# Nanobody edits against archaeal PurS

The target was PurS, an archaeal subunit of phosphoribosylformylglycinamidine synthase, an enzyme of purine biosynthesis.

Target sequence: MARAVPSWRGCYRERRRREWGGVSAVRYVATVYVRLKPGYSDPEGETTARALQGLGYRVIEVRASKAYEVTLEADSREEAEAAVDEMCRRLLTNPTKDDYRFEIRELR

Starting nanobody (115 residues, numbered sequentially): QVQLVESGGGLVQAGGSLRLSCAASGFTVSHNAMYWYRQAPGKEREWVAAITGFTGSPEYADSVKGRFTISRDNAKNTVYLQMNSLKPEDTAVYYCYVFGRGAYWGQGTQVTVSA

Predicted structure:
């Protein structure tokens, strides 16, 4: 790894903020999209494409995707983004077989 | 419009090195996961490497770990693949790829490694 990745645990290392009041906590929602990499067989997609063709639609291909909506707290957007990316690499995907992307928004 | 343009391919002896470039337009490389794939004649396209858009964390296929390095230059909106210790089995057309609101591929660049 050529670059350091910020640790998720670093976001909770201090109690400078009034945690019982929650006024400094910012909430984010990340929508994470996961699908098999191009070139991997996708039986769910294949079955779905066949069914849609049977219904009369001019479907060429279907590739199934999974979406996760992750609500989290972070001190900044950058910290939230780093945490979500780490979650993807460590748990939400298999990096060998999956591609992923995510969009993130702040909750007010 | 999303465009990916690969360059840097060529003919090289086994044990040699090449650096591939993927110039992107129509989106920001630092905001997207970016991937390198390759396809040898008669074979299916296979994943080689990825760099995540937000943290810049690299991932590699087992067959290239320790030999290939993915990186990016956000100012130039460009992703690189440094290929060292090349082997004849690395011979393929190399493609840059982004998973966005659709699947976007570059035109590919040929890498040929002679024994």
């Amino acid at each position: 790894m050529a670059r350091a990745v910020p640790s998720w645990r670093g976001c909770y290392r201090e109690r400078r903020r009034r945690e019982w009041g929650g006024v400094s906590a910012v909430r984010y929602v990340a929508t994470v999209y996961v699908r098999l990499k191009p070139g991997y067989s996708d039986p769910e997609g294949e079955t779905t494409a066949r069914a849609l063709q049977g219904l009369g639609y001019r479907v060429i291909e279907v590739r199934a995707s999974k979406a996760y909506e992750v609500t989290l707290e972070a001190d900044s957007r950058e910290e939230a983004e780093a945490a979500v990316d780490e979650m993807c690499r460590r748990l939400l995907t298999n990096p060998t077989k999956d591609d992923y992307r995510f969009e993130i928004r702040e909750l007010r | 419009q999303v465009q990916l343009v690969e360059s840097g391919g060529g003919l090289v002896q086994a044990g040699g090195s090449l650096r591939l470039s993927c110039a992107a337009s129509g989106f920001t490389v630092s905001h997207n996961a970016m991937y390198w794939y390759r396809q040898a004649p008669g074979k299916e396209r296979e994943w080689v490497a990825a760099i995540t858009g937000f943290t810049g964390s690299p991932e590699y296929a087992d067959s290239v770990k320790g030999r290939f390095t993915i990186s990016r230059d956000n100012a130039k909106n460009t992703v690189y693949l440094q290929m060292n210790s090349l082997k004849p089995e690395d011979t393929a057309v190399y493609y840059c790829y982004v998973f966005g609101r659709g699947a976007y591929w570059g035109q590919g660049t040929q890498v040929t490694v002679s024994a």

The site spanned a target helix (E81 to R89), strands carrying Y33, R35 and D99 to F102, and nearby loops. The nanobody's CDR2 faced the helix, while CDR1 and CDR3 met the strands. All structures and outcomes here were computed predictions, not measurements. Each mutant was built on the current lead and compared with it.

## CDR2 and the helix

The first mutant was G56E/S57W. Binder G56 had no lasting contact, and S57 only grazed target D85 and R89. It ranked higher and became the current lead. W57 lay against R89, plausibly because a broad indole suits arginine's flat, charged group, while E56 merely brushed D85. Binder A33 also gained contact with target Y100, and F54 with D85.

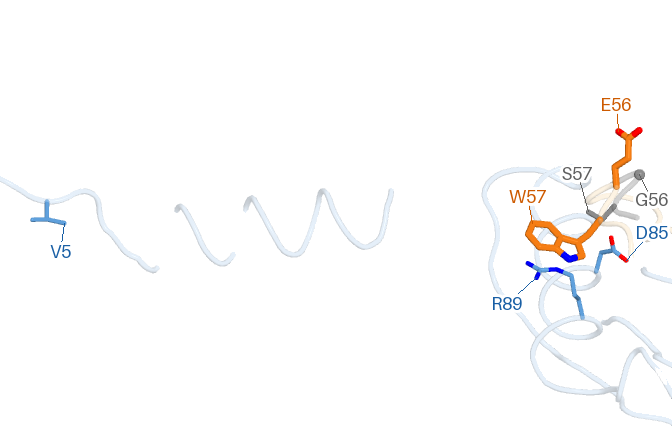
S57W and G56E near target D85 and R89, with old side chains gray, new ones orange and target residues blue. Dashes in these pictures mark polar contacts in a single prediction; some don't hold up in repeat predictions, and the text doesn't count them.

In F54R/E59V, binder F54 had rested on target E81, D85 and F102, and E59 on P95. The pair was predicted to bind more weakly and was dropped. V59 still met P95, and R54 formed a salt bridge with E81 but left D85 and F102. The charge pair may not have repaid the lost aromatic contact.

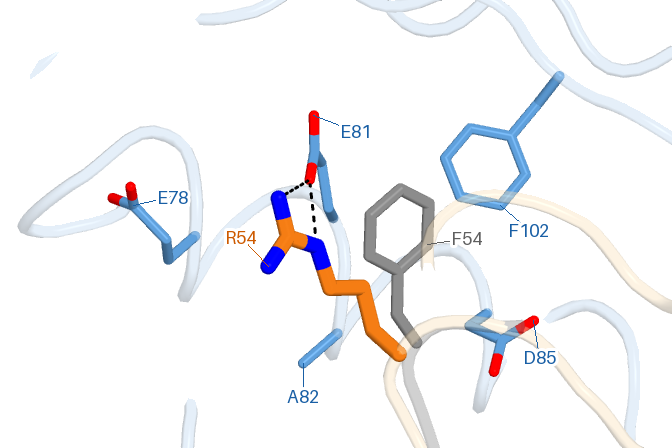
F54R with target E81, A82, D85 and F102.

## The strand face and its flanks

W57E/F99E replaced the ring on target R89 and the one spanning target Y33, R35, D99, Y100 and R101. The mutant ranked far lower, and the model could not place it reliably. Although both positions faced arginines, complementary charge seemed a poor substitute for rings.

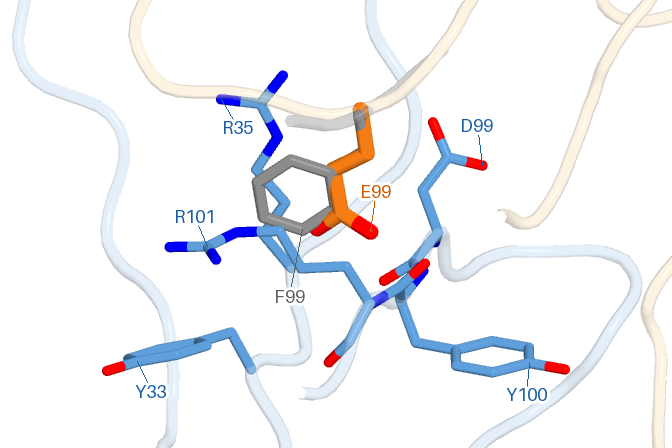
F99E laid onto the earlier pose, with target Y33, R35 and D99 to R101.

Y35F/Y97F/F99G/G100P altered that central F99 and three hydrogen bonders: binder Y35 to the target Y100 backbone, Y97 to target R35, and the G100 backbone to target R101. Predicted binding was much weaker, with no dependable pose. Two hydroxyls, a ring and a backbone NH vanished together, so no single loss could be blamed.

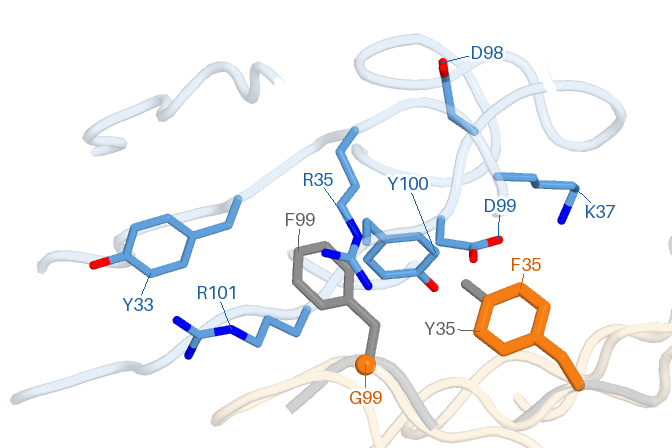
F99G and Y35F overlaid on the earlier pose, near target R35, K37, D99 and Y100.

Next came E56K/Y97F. Binder E56 had skimmed target D85, while Y97 bonded to R35 and leaned on P38. These edits were expected to hurt badly, and the complex was left uncertain. Losing the tyrosine hydroxyl was a plausible cause, though the charge reversal could have contributed.

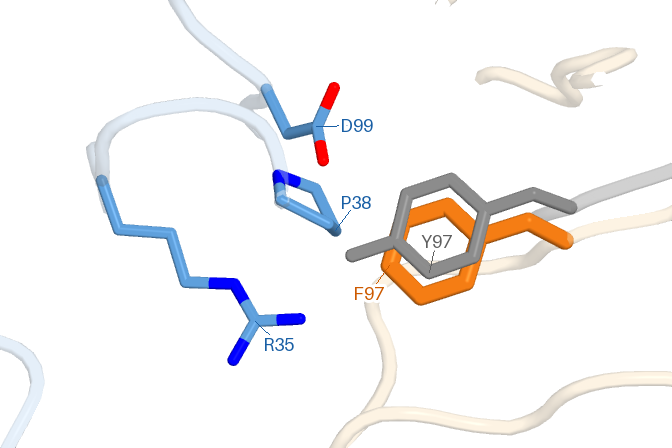
Y97F beside target R35, P38 and D99.

A33V/W57Q/Y97E/G100E changed the binder residues touching target Y100, R89, R35 and R101, respectively. It ranked lower. In a shifted pose, E97 and E100 formed salt bridges with target R35 and R101, but E100 approached the like-charged E103. V33 moved onto target D99, Q57 held no contact, and binder Y35 and Y37 lost hydrogen bonds. The new charge pairs apparently did not offset these costs.

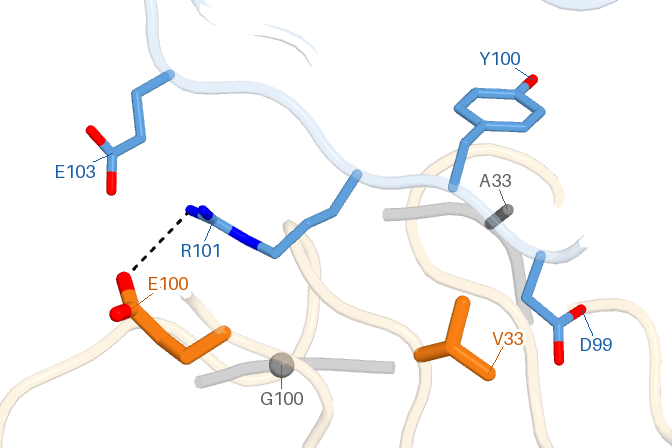
G100E and A33V with target D99, Y100, R101 and E103.

## CDR2 and neighbouring loops

W57S alone removed the indole from target R89. The mutant was predicted to bind far more weakly and had no reliable placement. Since E56 remained, this pointed to tryptophan as the source of the first mutant's gain.

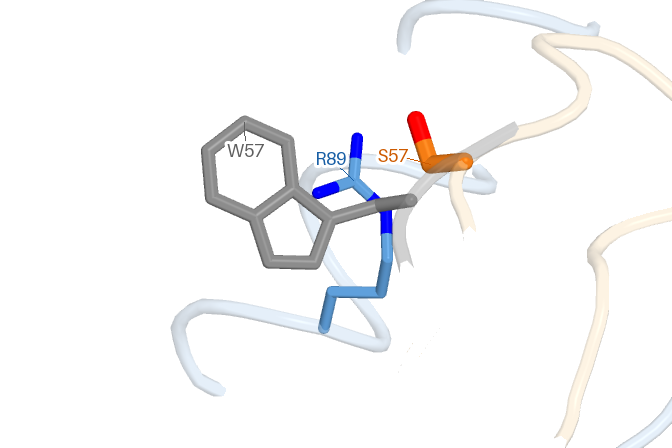
W57S opposite target R89.

Y35H/F54L changed the binder tyrosine on target D99 and Y100 and the phenylalanine on E81, D85 and F102. It ranked much lower, without a convincing complex. Histidine may have fallen short of the backbone hydrogen bond, and leucine lacked a flat face.

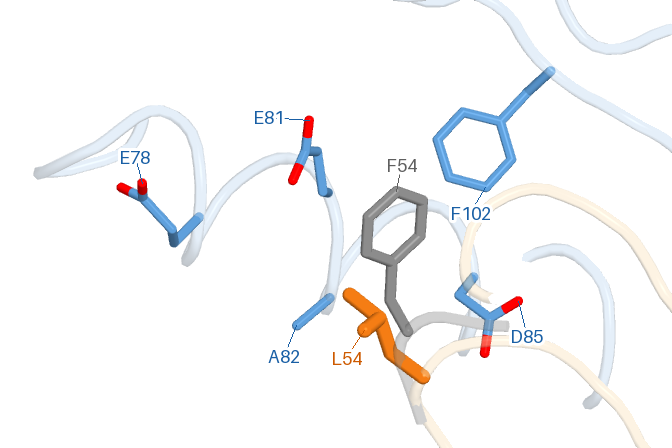
F54L near target E81, D85 and F102.

Y35R/F54R/T55W/G100D revisited those two positions. It also changed binder T55, which touched target A82 and hydrogen-bonded to D85, and G100, bonded to target R101. A large drop in binding was predicted, and the pose was unresolved. Tryptophan may have crowded the helix, but the simultaneous edits obscured the cause.

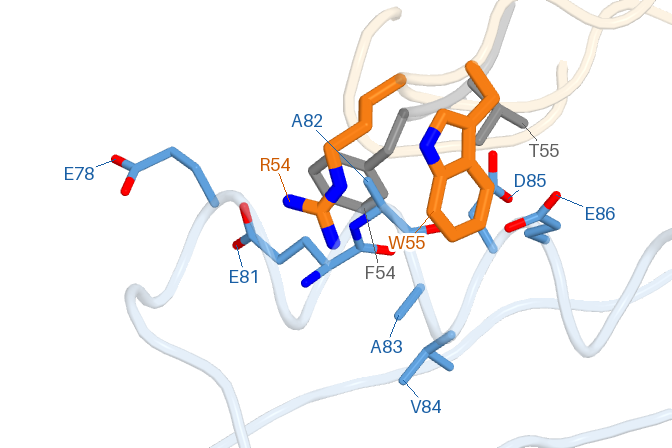
T55W and F54R laid onto the earlier pose, against target E81 to E86.

In G53N/W57D, binder G53 had lightly touched target D85, and W57 had covered R89. The edits were expected to hurt greatly, and no trustworthy pose emerged. Losing the indole may have been enough, leaving the effect of N53 unknown.

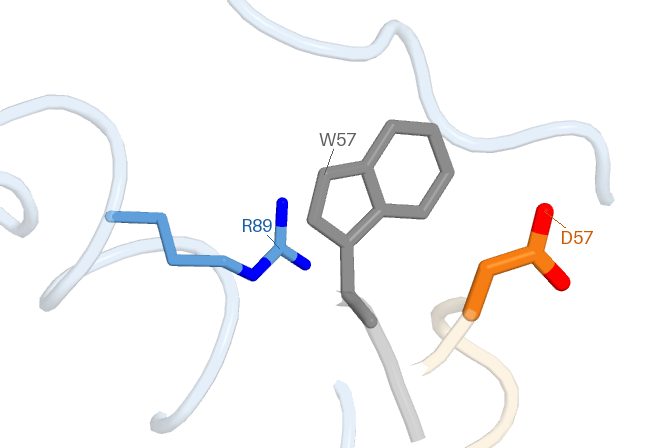
W57D facing target R89.

## Around target Y100

F99Y/G100Y added a hydroxyl to the binder's central ring on the strands and a side chain to the glycine bonded to target R101. This mutant ranked far below the current lead, with its placement in doubt. The hydroxyl may have lacked a partner, or the loop may have needed glycine's flexibility.

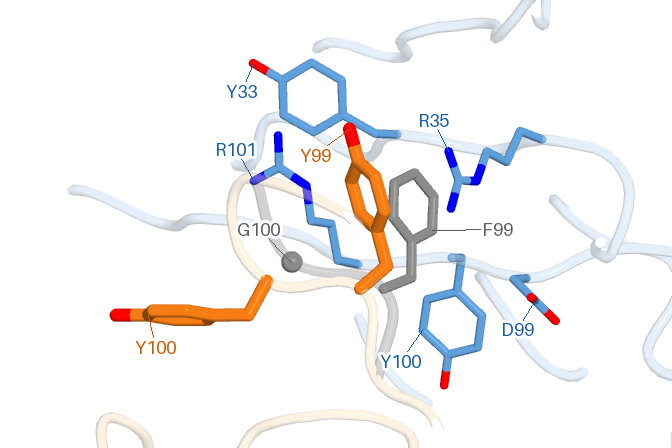
F99Y and G100Y overlaid on the earlier pose, with target Y33, R35 and D99 to R101.

T52E/F54W enlarged binder T52, in slight contact with target D85 and Y100, and F54, between E81, D85 and F102. Binding was predicted to be much weaker, and the model settled on no clear arrangement. Repulsion between E52 and target D85 was one possible reason, and crowding by W54 another.

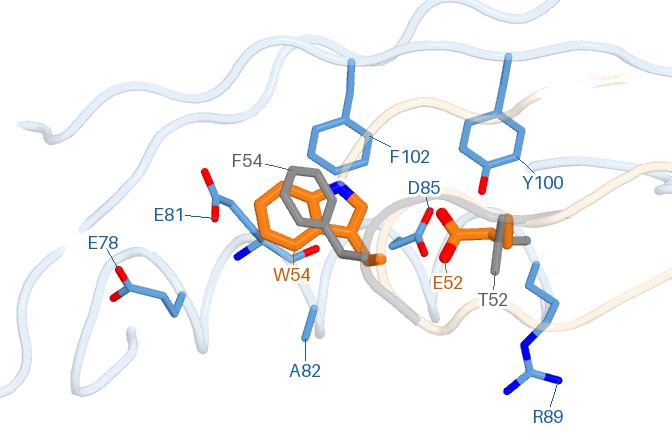
F54W and T52E laid onto the earlier pose, near target E81, D85, Y100 and F102.

A33N changed only the CDR1 alanine resting on target Y100. It was predicted to bind more tightly and became the current lead. N33 kept that contact and added a hydrogen bond to the Y100 backbone, although binder F54 lost its backbone bond to D85. A short amide appeared well suited to the strand's exposed backbone.

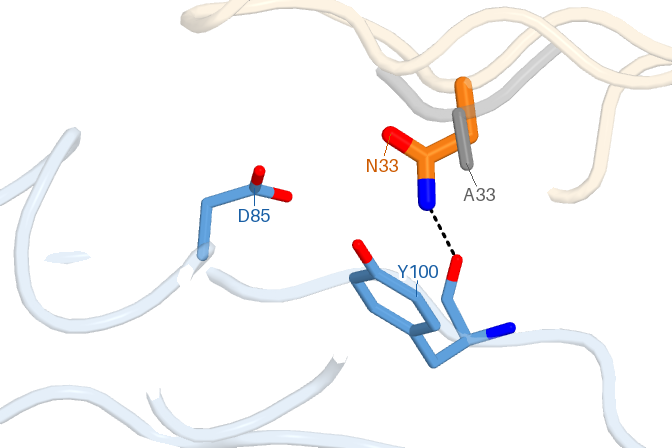
A33N with target D85 and Y100.

Y35E/F54Y/F99W/R101N followed. Binder Y35 had met target D99 and Y100, F54 had met E81 and F102, and F99 spanned the strands. Binder R101 paired with target E103 but sat near the target's own R101. The combination ranked higher and was carried forward. E35 formed a salt bridge with target K37 despite nearby D99, Y54 added contact with D85, and W99 kept the same partners. N101 made no lasting contact, and target D99 traded a hydrogen bond from binder Y37 for one from Y97. Larger rings and rearranged charges may both have helped, but no edit was isolated.

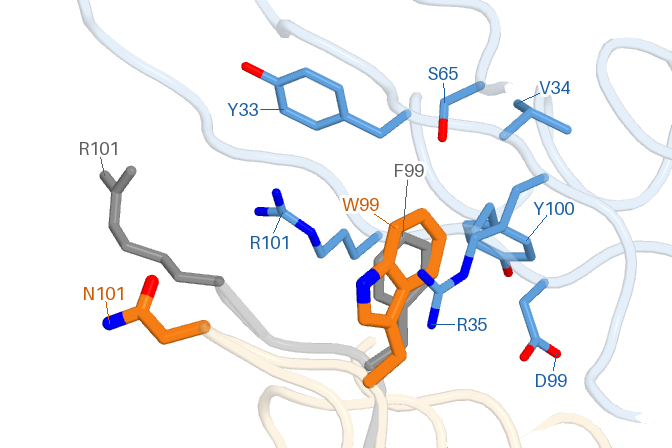
F99W and R101N near target Y33, R35 and D99 to R101.

N33H/Y54R replaced the amide bonded to target Y100 and the ring on E81, D85 and F102. It ranked far lower. H33 touched Y100 without the hydrogen bond, and R54 again paired with E81 while leaving D85 and F102. Both losses probably mattered.

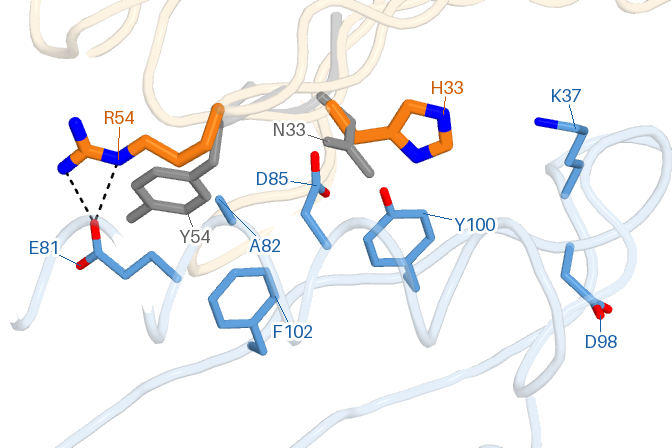
Y54R and N33H with target E81, A82, D85, Y100 and F102.

## The helix edge and the central strands

W57S was tried on this newer lead, where W57 still lay on target R89. The edit was again expected to hurt severely. This time S57 still reached R89, suggesting that the breadth of the contact mattered more than simply touching.

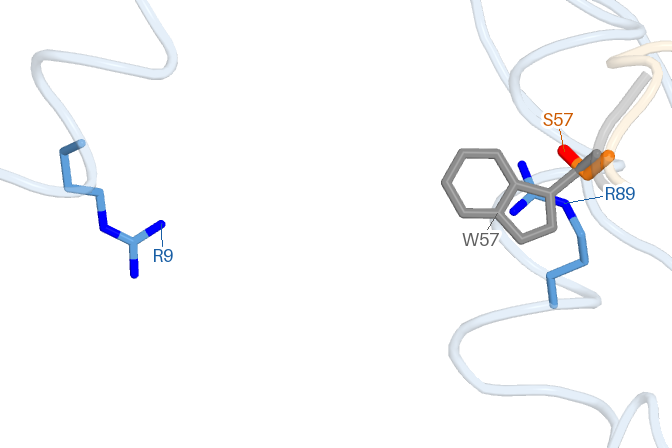
W57S with target R9 and R89.

In T52S/E56G, binder T52 had bonded to target D85 and touched R89, while E56 had no persistent partner. The mutant was predicted to bind more tightly and took over as the current lead. S52 kept the D85 bond, and G56 remained free. Binder Y54 left target E81 to lie on Y100 and bond to the F102 backbone, while H31 bonded to E81 and Y97 lost its bond to D99. Smaller side chains may have let CDR2 settle, with less negative charge near the acidic helix.

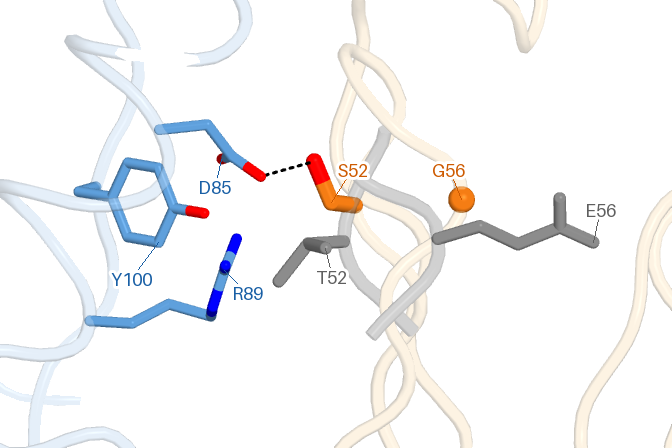
T52S and E56G near target D85, R89 and Y100.

S52R/W99K replaced the serine bonded to target D85 and the indole across the strands. It ranked far lower and gave no credible complex. Arginine may have been too long, while lysine brought positive charge toward target R35 and R101 and offered no ring.

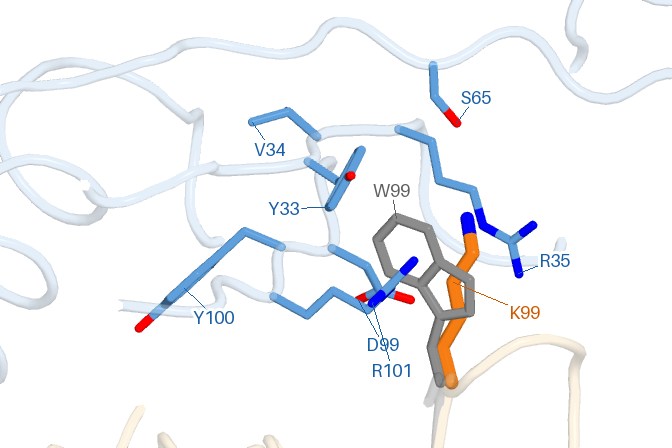
W99K laid onto the earlier pose, with target Y33, R35 and D99 to R101.

## What the predictions favor

The best design was the lead after T52S/E56G. It carried A33N/Y35E/T52S/F54Y/S57W/F99W/R101N, ranked far above the start and had a confidently modelled interface.

Final nanobody: QVQLVESGGGLVQAGGSLRLSCAASGFTVSHNNMEWYRQAPGKEREWVAAISGYTGWPEYADSVKGRFTISRDNAKNTVYLQMNSLKPEDTAVYYCYVWGNGAYWGQGTQVTVSA

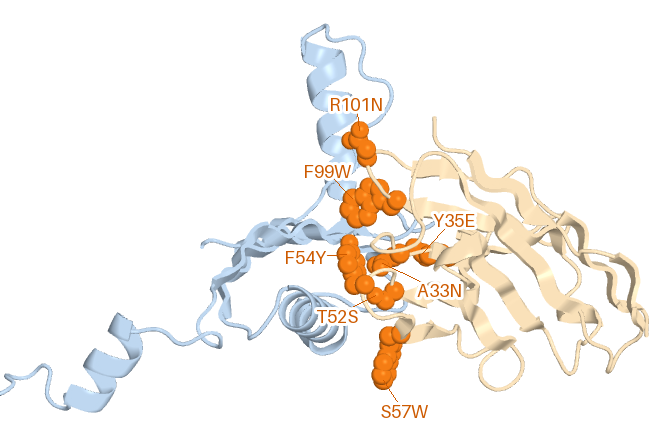
The final complex, with the target pale blue, the binder pale orange and side chains that differ from the start as orange spheres.

The predictions favored aromatic side chains at three binder positions: W57 on target R89, W99 across Y33, R35 and D99 to R101, and Y54 on D85, Y100 and F102. Around them they favored compact hydrogen bonders, with N33 at the target Y100 backbone and S52 and T55 at D85. The best design also paired E35 with target K37, kept Y97 on R35 and G100 at R101, and rested its framework on K37, P38 and T96. Only W57 and N33 were supported by single edits.

The main thing to avoid was trading the rings at 54, 57 or 99 for charged or small residues, even where a salt bridge formed. Mutants that enlarged binder positions 52, 55 or 100, or replaced Y97, also ranked lower, though always alongside other edits.